# A minibinder against a blue-light sensor

A methionine closes the target sequence, just past a helix that forms one side of the binding site, with strands and loops forming the rest. The target is the FAD-dependent blue-light sensor of Leeuwenhoekiella aequorea, or possibly one domain of it. All structures and binding effects described here came from calculation rather than experiment.

Target sequence: MIYTLTYVSTAVNLFDNTEINSVLNAVKEQNKVLNISGFLVYKEGTYLQLLEGDKEVVSKLYEKIRSDERHKNVLTLQQSQVSQRVFDDYESGFLVPNNTNLIFDLNSYLKYLRLLEDKEVNQIITIVESIYSKM

Starting binder, 75 residues: GPEEILEDILEALKENAENEAQEKAVKEIEEEIEEAEEDDGFYNFDNEKFLELRIAAVLLFIGFEKERRERARRQ

Predicted structure:
């Protein structure tokens, strides 16, 4: 069984592009080591992340995220257990104001995922698209 | 479950509302949730309705944070 968890959070301080690139790369490398797939995007102080992996590993990471002083609020959007992974790897990126993602194109990836025609996946996509478009 | 997730989001909204307009917006969502909970269906409509309410609540919270950052920038 694979555990999936999606959350939003707000940063205590805004990051410039260099700072956020460093954060996103560190998260991407750590999650790959932990065998966690999914994504992390950042825009103007808001994080949106999906974590997919072993339940104990993801839960321990999420506890650490929730206690991190760099986050003001961490809000769980969904969590479930599934029989197999939806995301092949872990991707991270950020949006600048009035621009597209500089590192990772989440919209193109979500379109790919809708081709799977999976009801649970489509529900996750709906949550992510709705939040992402308004961040 | 999904109701607990929505309840936690509502709590964050209440804790972070800083003016009368924001408090009214939280109350409106709270009333919509109460109405959805009073519906006697346990079918897919309840799942879709709660999903819509969850998304609306999160977007409201993001809006509160944007307003807070804008006020801090002016000070």
């Amino acid at each position: 069984m694979i555990y999936t968890l999606t959350y939003v959070s707000t940063a205590v301080n805004l990051f410039d592009n260099t700072e956020i690139n460093s954060v996103l790369n560190a998260v991407k490398e750590q999650n790959k080591v932990l065998n966690i797939s999914g994504f992390l995007v950042y825009k103007e102080g808001t994080y949106l992340q999906l974590l997919e992996g072993d339940k104990e590993v993801v839960s321990k990471l999420y506890e650490k995220i929730r206690s991190d002083e760099r986050h003001k609020n961490v809000l769980t959007l969904q969590q479930s257990q599934v029989s197999q992974r939806v995301f092949d790897d872990y991707e991270s990126g950020f949006l600048v104001p009035n621009n597209t993602n500089l590192i990772f194109d989440l919209n193109s990836y979500l379109k790919y995922l809708r081709l799977l025609e999976d009801k649970e996946v489509n529900q996750i996509i709906t949550i992510v698209e709705s939040i992402y478009s308004k961040m | 479950g999904p109701e607990e997730i929505l309840e936690d989001i509502l709590e964050a909204l209440k804790e972070n509302a800083e003016n009368e307009a924001q408090e009214k917006a939280v109350k409106e969502i709270e009333e919509e949730i109460e109405e959805a909970e009073e519906d006697d269906g346990f079918y897919n409509f309840d799942n879709e309705k709660f999903l819509e309410l969850r998304i609306a609540a999160v977007l409201l919270f993001i809006g509160f944070e944007k307003e807070r950052r804008e006020r801090a920038r002016r000070q």

The binder lay across the site mainly through helix 3, with helix 1 reaching the target's strand at T76 to Q78. Each candidate was made from the best design so far, the template, and compared with it. Mutations always refer to the binder, and target residues are identified as such.

## The end of helix 3 and the target's loops

The first candidate carried F61->H and E65->Q and was predicted to bind more tightly than the start. H61 kept the phenylalanine's contacts with target N73 and L75, while Q65 stayed against target T10 and added a hydrogen bond to target N73. A polar ring and a neutral amide plausibly suited this partly polar patch, though their contributions could not be separated. This candidate became the template.

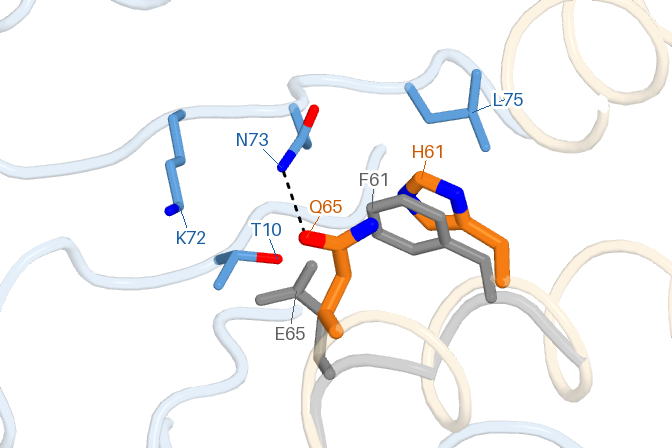
F61->H and E65->Q beside target T10, K72, N73 and L75, with old side chains in gray, new ones in orange and target residues in blue. These views use one predicted model apiece and draw its polar contacts as dashes; a bond that most other predictions lack is treated as absent in the text.

With I9->T, I55->E, K66->Q and R69->K, predicted affinity decreased sharply. In the template, I55 rested on the target's helix, K66 hydrogen-bonded to the backbone of target M135, and R69 to that of target A11. The candidate could not be placed reliably, so its own contacts were unknown, and the template was kept.

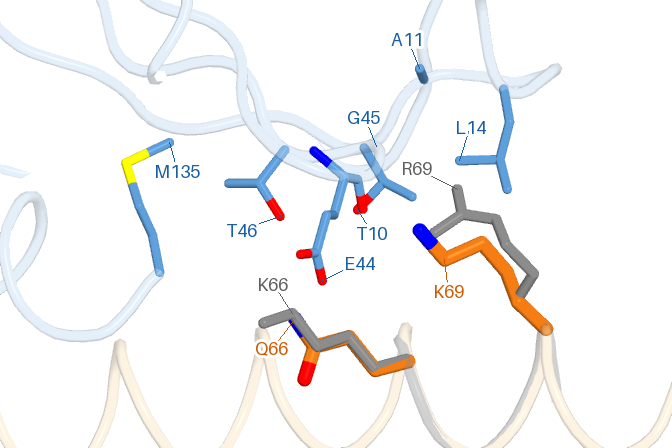
R69->K and K66->Q, laid onto the template's pose, near target A11, L14 and M135.

The pair N16->L and Q65->H underperformed in silico. In helix 1, L16 gave up a faint contact with target N73, but H65 still touched target T10 and hydrogen-bonded to target N73. These contacts did not clearly explain the decline.

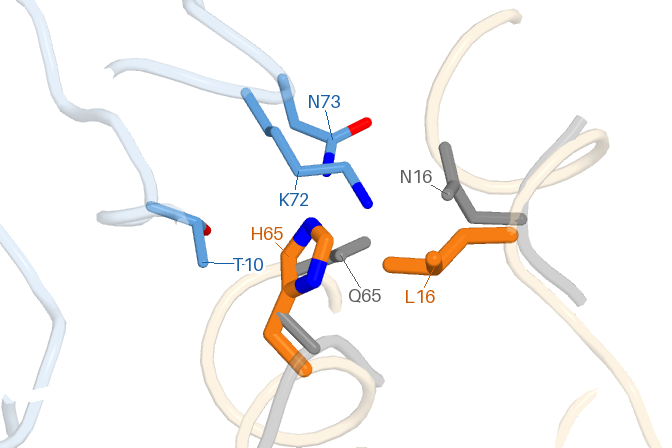
Q65->H and N16->L near target T10, K72 and N73.

A candidate combining L51->N, L59->G, Q65->F and K66->V was far inferior by the score. The leucines had covered the target's helix, L51 at Q123, T126 and I127, and L59 at I131 and K134. N51 lost contact, and G59 only grazed target K134. F65 lay against target T10 and K72 without the glutamine's hydrogen bond, and V66 no longer reached the target. The cost probably reflected several losses together.

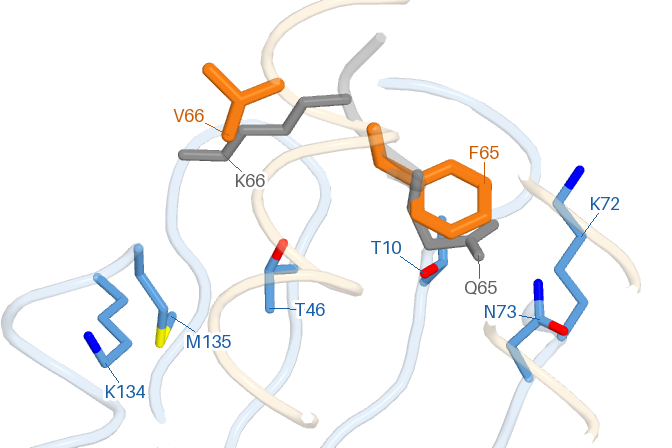
Q65->F and K66->V near target T10, K72, N73 and M135.

## Helix 3 along the target's helix and loops

Predicted affinity decreased with L51->N, I55->V, Q65->M and R69->V. N51 again lost contact, and the shorter V55 kept target I127 and S130 but not T126. M65 and V69 still touched target T10 and L14, respectively, but neither side chain could supply its predecessor's hydrogen bond.

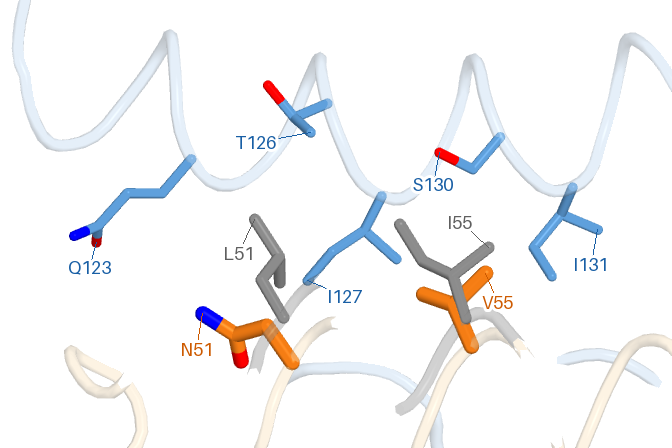
I55->V and L51->N facing target Q123, T126, I127 and S130.

The mutations N16->D and H61->I gave a candidate predicted to bind more weakly. D16 remained at the fringe of target N73. I61 kept target L75 but lost N73, and the hydrogen bond from Q65 to that asparagine also disappeared. Reduced contact around target N73 was a plausible cause.

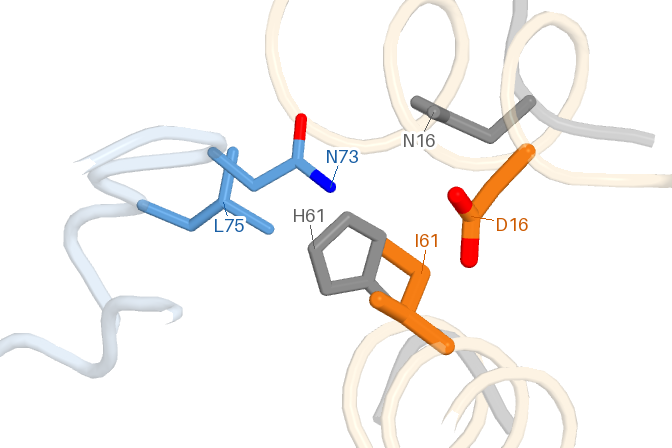
H61->I and N16->D beside target N73 and L75.

Together, I55->L and I62->G underperformed badly in silico, leaving no dependable model of the complex. I55 had fitted against target T126, I127 and S130, and I62 against target T46. Leucine preserves size but changes branching, whereas glycine removes the side chain and tends to destabilize a helix. Either could have mattered.

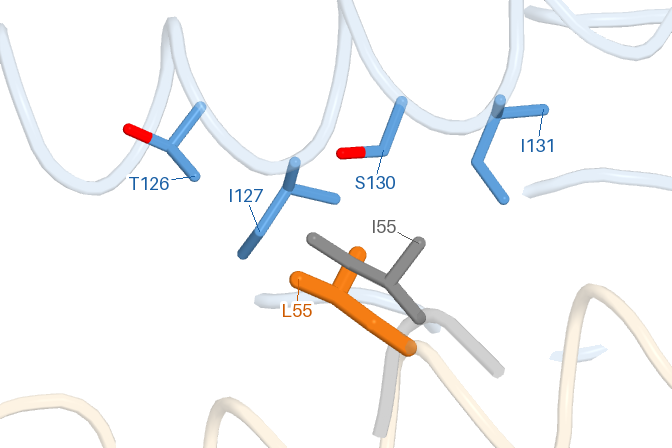
I55->L facing target T126, I127, S130 and I131.

The candidate with I9->V and I55->E was predicted to bind much more weakly. V9, in helix 1, came to rest on target L75. E55 hydrogen-bonded to target S130 but gave up the isoleucine's nonpolar contacts. The new bond was probably poor compensation for placing a charge beside hydrophobic target I127.

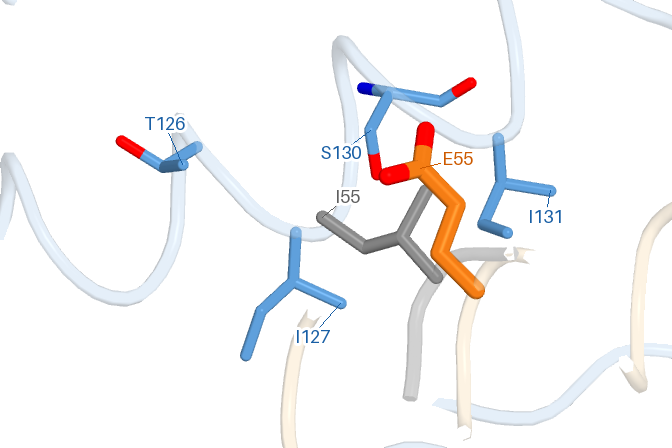
I55->E facing target T126, I127 and S130.

L51->Y with R69->S brought a large decrease in predicted affinity. The tyrosine retained target I127 but lost Q123 and T126. At the far end of helix 3, serine appeared too short to replace the arginine's contact with target L14 or its bond to the backbone of target A11.

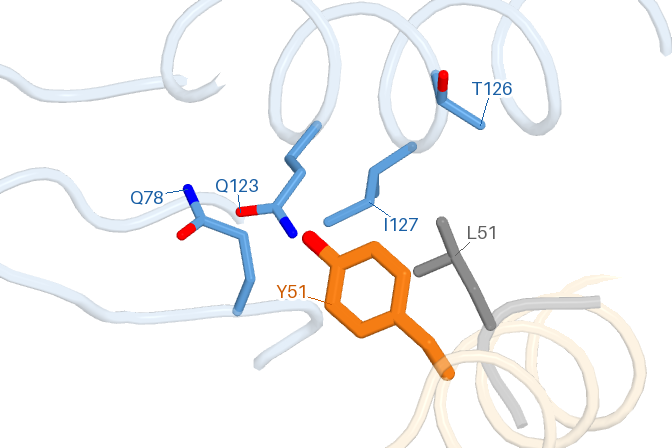
L51->Y near target Q78, Q123, T126 and I127.

## Helices 1 and 3 around the target's strand

A candidate bearing E20->P, F50->Y, H61->L and Q65->E was about level with the template by the score. Positions 20 and 50 had no lasting target contact before or after. L61 kept target N73 but lost L75, and E65 traded the hydrogen bond to target N73 for a salt bridge with target K72. Gains and losses may have cancelled, and the template stayed.

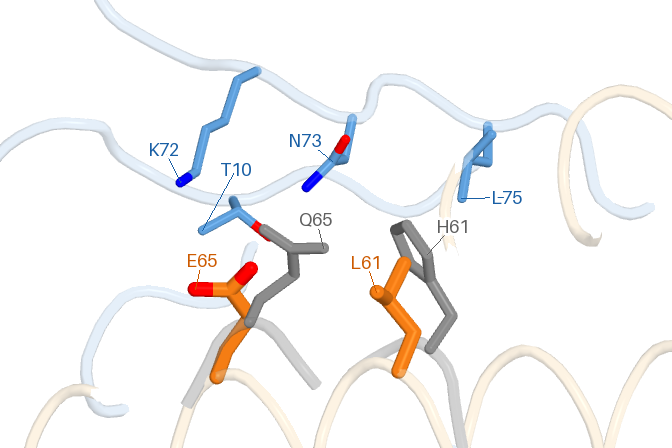
Q65->E and H61->L near target T10, K72, N73 and L75.

The set I5->N, N16->F, I55->V and L59->M underperformed in silico. I5 had lain along target T76, L77 and Q78, whereas N5 only hydrogen-bonded to the backbone of T76. F16 remained peripheral, V55 kept only target I127, and M59 exchanged target I131 for S130 while retaining K134. Thinner hydrophobic coverage may have outweighed a new salt bridge between binder D8 and target R66.

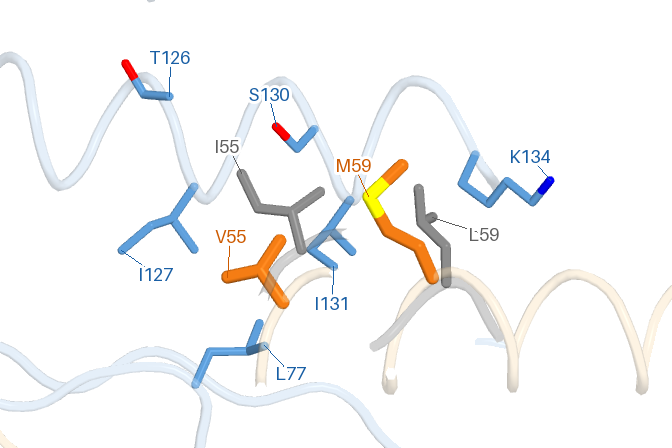
I55->V and L59->M facing target I127, S130, I131 and K134.

With D8->N, I9->M, I55->V and R69->D, the binder was predicted to bind far more weakly, and its pose shifted. N8 still only brushed target L75, and M9 reached target L77. However, V55 kept only target S130, and D69 lost contact altogether. A short acidic side chain cannot donate the hydrogen bond that arginine had offered the target's backbone.

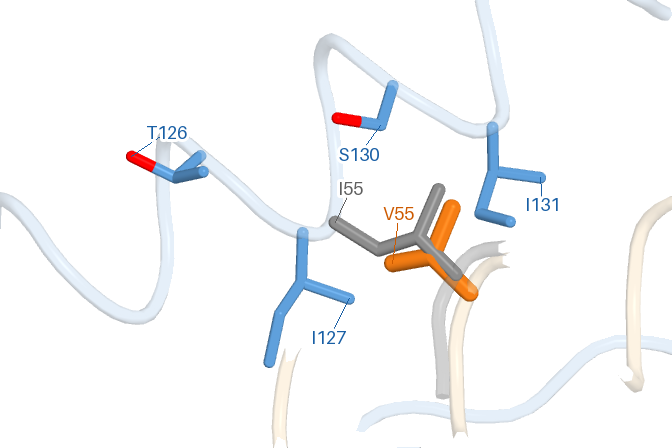
I55->V facing target T126, I127, S130 and I131.

D8->E and L51->F made the next candidate inferior by the score. E8 stayed marginal to target L75, and F51 touched the same target residues as the leucine. A hydrogen bond from the backbone of binder D46 to target Q123 vanished, but it also vanished in the candidate that tied with the template, so the explanation remained uncertain.

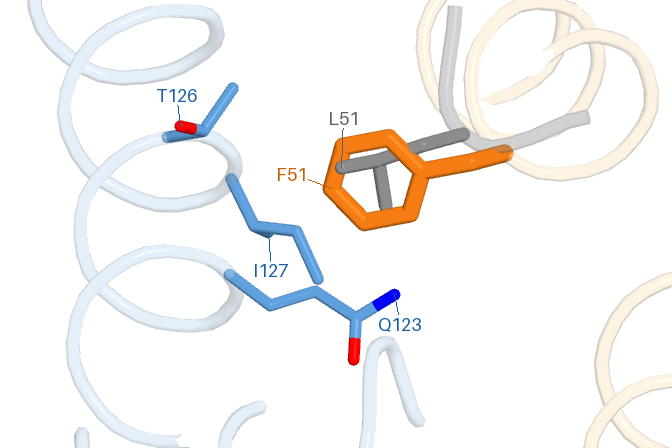
L51->F against target Q123, T126 and I127.

After I5->Q and D46->S, predicted affinity decreased. Q5 held target T76 but released L77 and Q78, and S46, in a binder loop, lost the backbone bond to target Q123. The more distant bond between Q65 and target N73 was lost too, suggesting that effects spread along the interface.

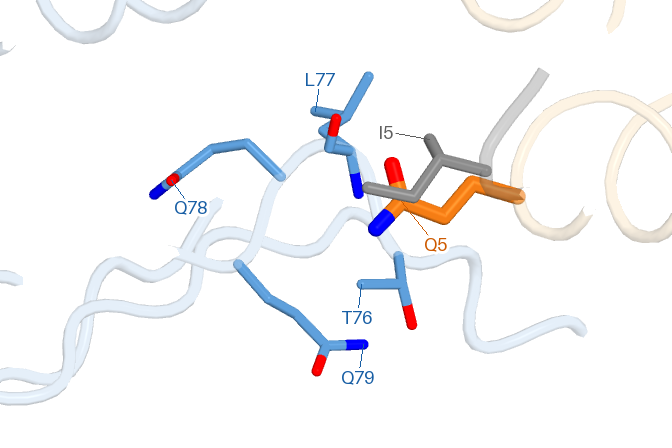
I5->Q beside target T76, L77 and Q78.

The combination of L51->I and V58->Y was far inferior by the score. I51 retained only a glancing contact with target Q123. Y58 kept the valine's contacts with target L77 and I131 and hydrogen-bonded to the backbone of target T76, but binder I5 lost target L77 and Q78. The large ring may have crowded the space between the target's strand and helix.

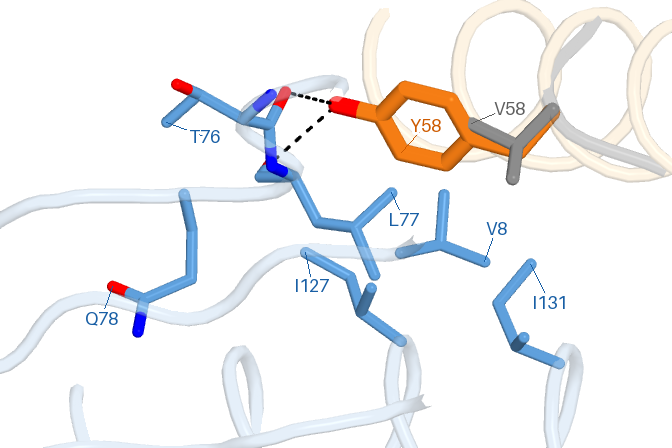
V58->Y near target V8, T76, L77 and I131.

A candidate with I5->A, I62->V, Q65->E and R68->N was predicted to bind more weakly. The smaller A5 and V62 only skimmed target T76 and T46, respectively, which the isoleucines had contacted firmly. E65 made faint contacts with target T10 and N73, this time without a salt bridge, and N68 lost its slight touch on target N73. Looser packing was a likely contributor.

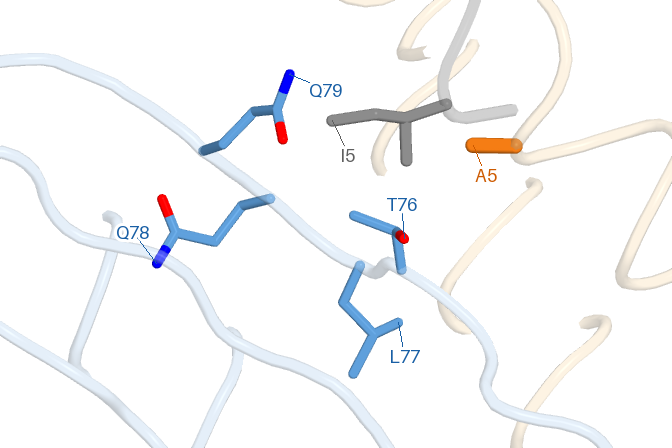
I5->A beside target T76, L77 and Q78.

## Helices 1 and 3 across the whole site

The mutations D8->N, L51->R, V58->T and L59->R yielded a candidate that outperformed the template in silico. R59 gave up target I131 but stayed against K134 and hydrogen-bonded to the S130 backbone and to S133. T58, close to valine in size, kept target L77 and I131 and added V8. R51 retained only target I127, and N8 remained marginal. Binder R54 also gained a hydrogen bond to target Q78. Arginine's long stem and polar tip plausibly suited the end of the target's helix, although no single mutation could be credited. This candidate became the template.

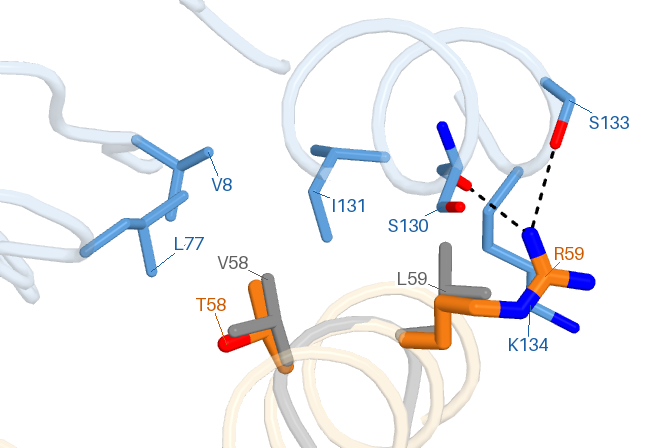
L59->R and V58->T near target V8, L77, S130, I131, S133 and K134.

On this template, A12->E with R69->K decreased predicted affinity steeply, and no reliable pose emerged. A12, in helix 1, had sat against target L75, while R69 had touched target L14 and hydrogen-bonded to the backbones of target E44 and G45. Glutamate put bulk and charge at a nonpolar contact, and lysine lacked arginine's broad hydrogen-bonding group. Either might have been responsible.

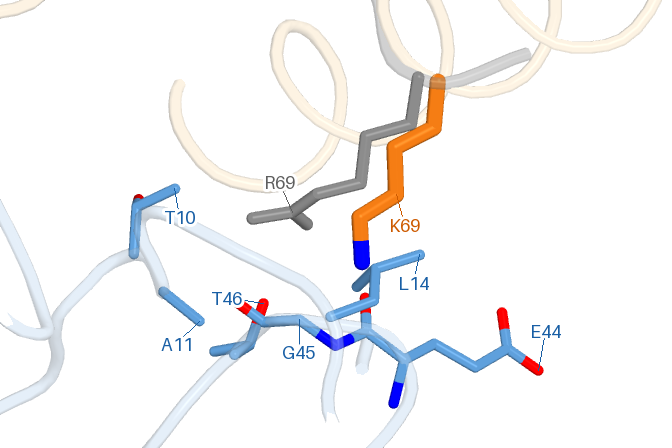
R69->K, laid onto the template's pose, near target L14, E44 and G45.

The candidate carrying N8->F, I9->V, F45->L and R69->K was predicted to bind much more weakly and could not be positioned with confidence. In the template, I9 had rested on target L75, N8 had grazed it, and F45 had met target Q78 from a loop. Every candidate with K69 lacked a reliable pose, which suggested that charge alone could not replace R69, though other mutations were always present.

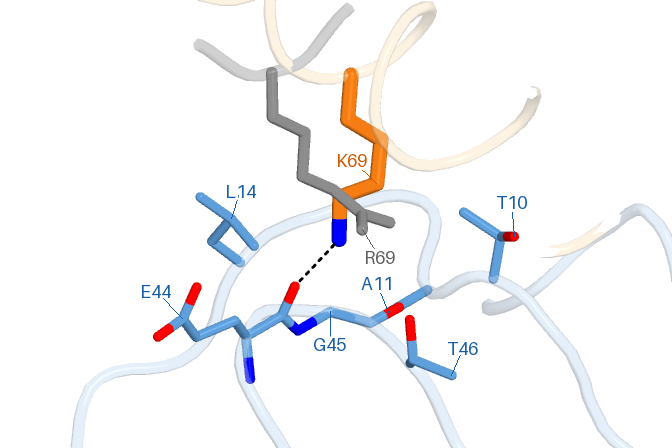
R69->K near target A11, L14, E44 and G45.

## What the site asks of a binder

The best design carried D8->N, L51->R, V58->T, L59->R, F61->H and E65->Q. It was superior to the start by the score, and its interface was predicted with confidence.

Final binder: GPEEILENILEALKENAENEAQEKAVKEIEEEIEEAEEDDGFYNFDNEKFRELRIAATRLHIGFQKERRERARRQ

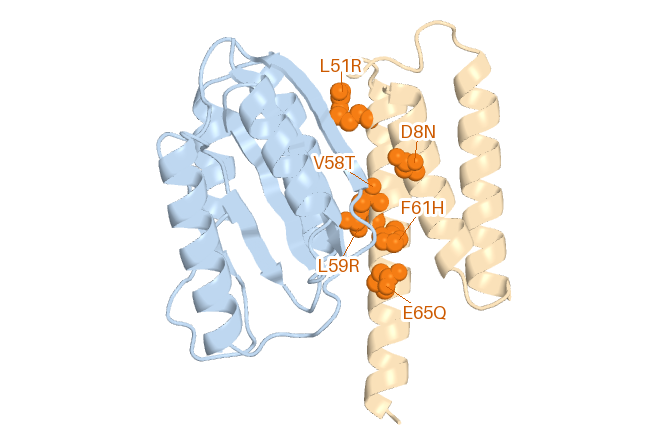
The final complex, with the target in pale blue, the binder in pale orange and side chains that differ from the start as orange spheres.

The predictions favored a helix with snug contacts in the middle and hydrogen-bonding side chains around them, although mutations always came in groups and each preference remained an inference. At the center, they favored I55 against target I127 and S130, a compact residue such as threonine at 58 against target V8, L77 and I131, and a full-sized hydrophobic side chain at 62. Helix 1 contributed nonpolar contacts through I5, I9 and A12 along target L75 and T76.

Around this center, the favored design placed R54 at target L77 and Q78, R59 and K66 at the end of the target's helix, and R69 against the backbone of target E44 and G45. H61 beside target N73 and L75 and Q65 beside target T10 completed the interface, though Q65 no longer showed its bond to N73. Position 51 accommodated leucine or arginine, both reaching target I127.

The predictions argued against charging or reshaping I55, a bulky ring at 58, glycine at 59 or 62, a smaller or polar residue at 5, and replacing R69, even with lysine.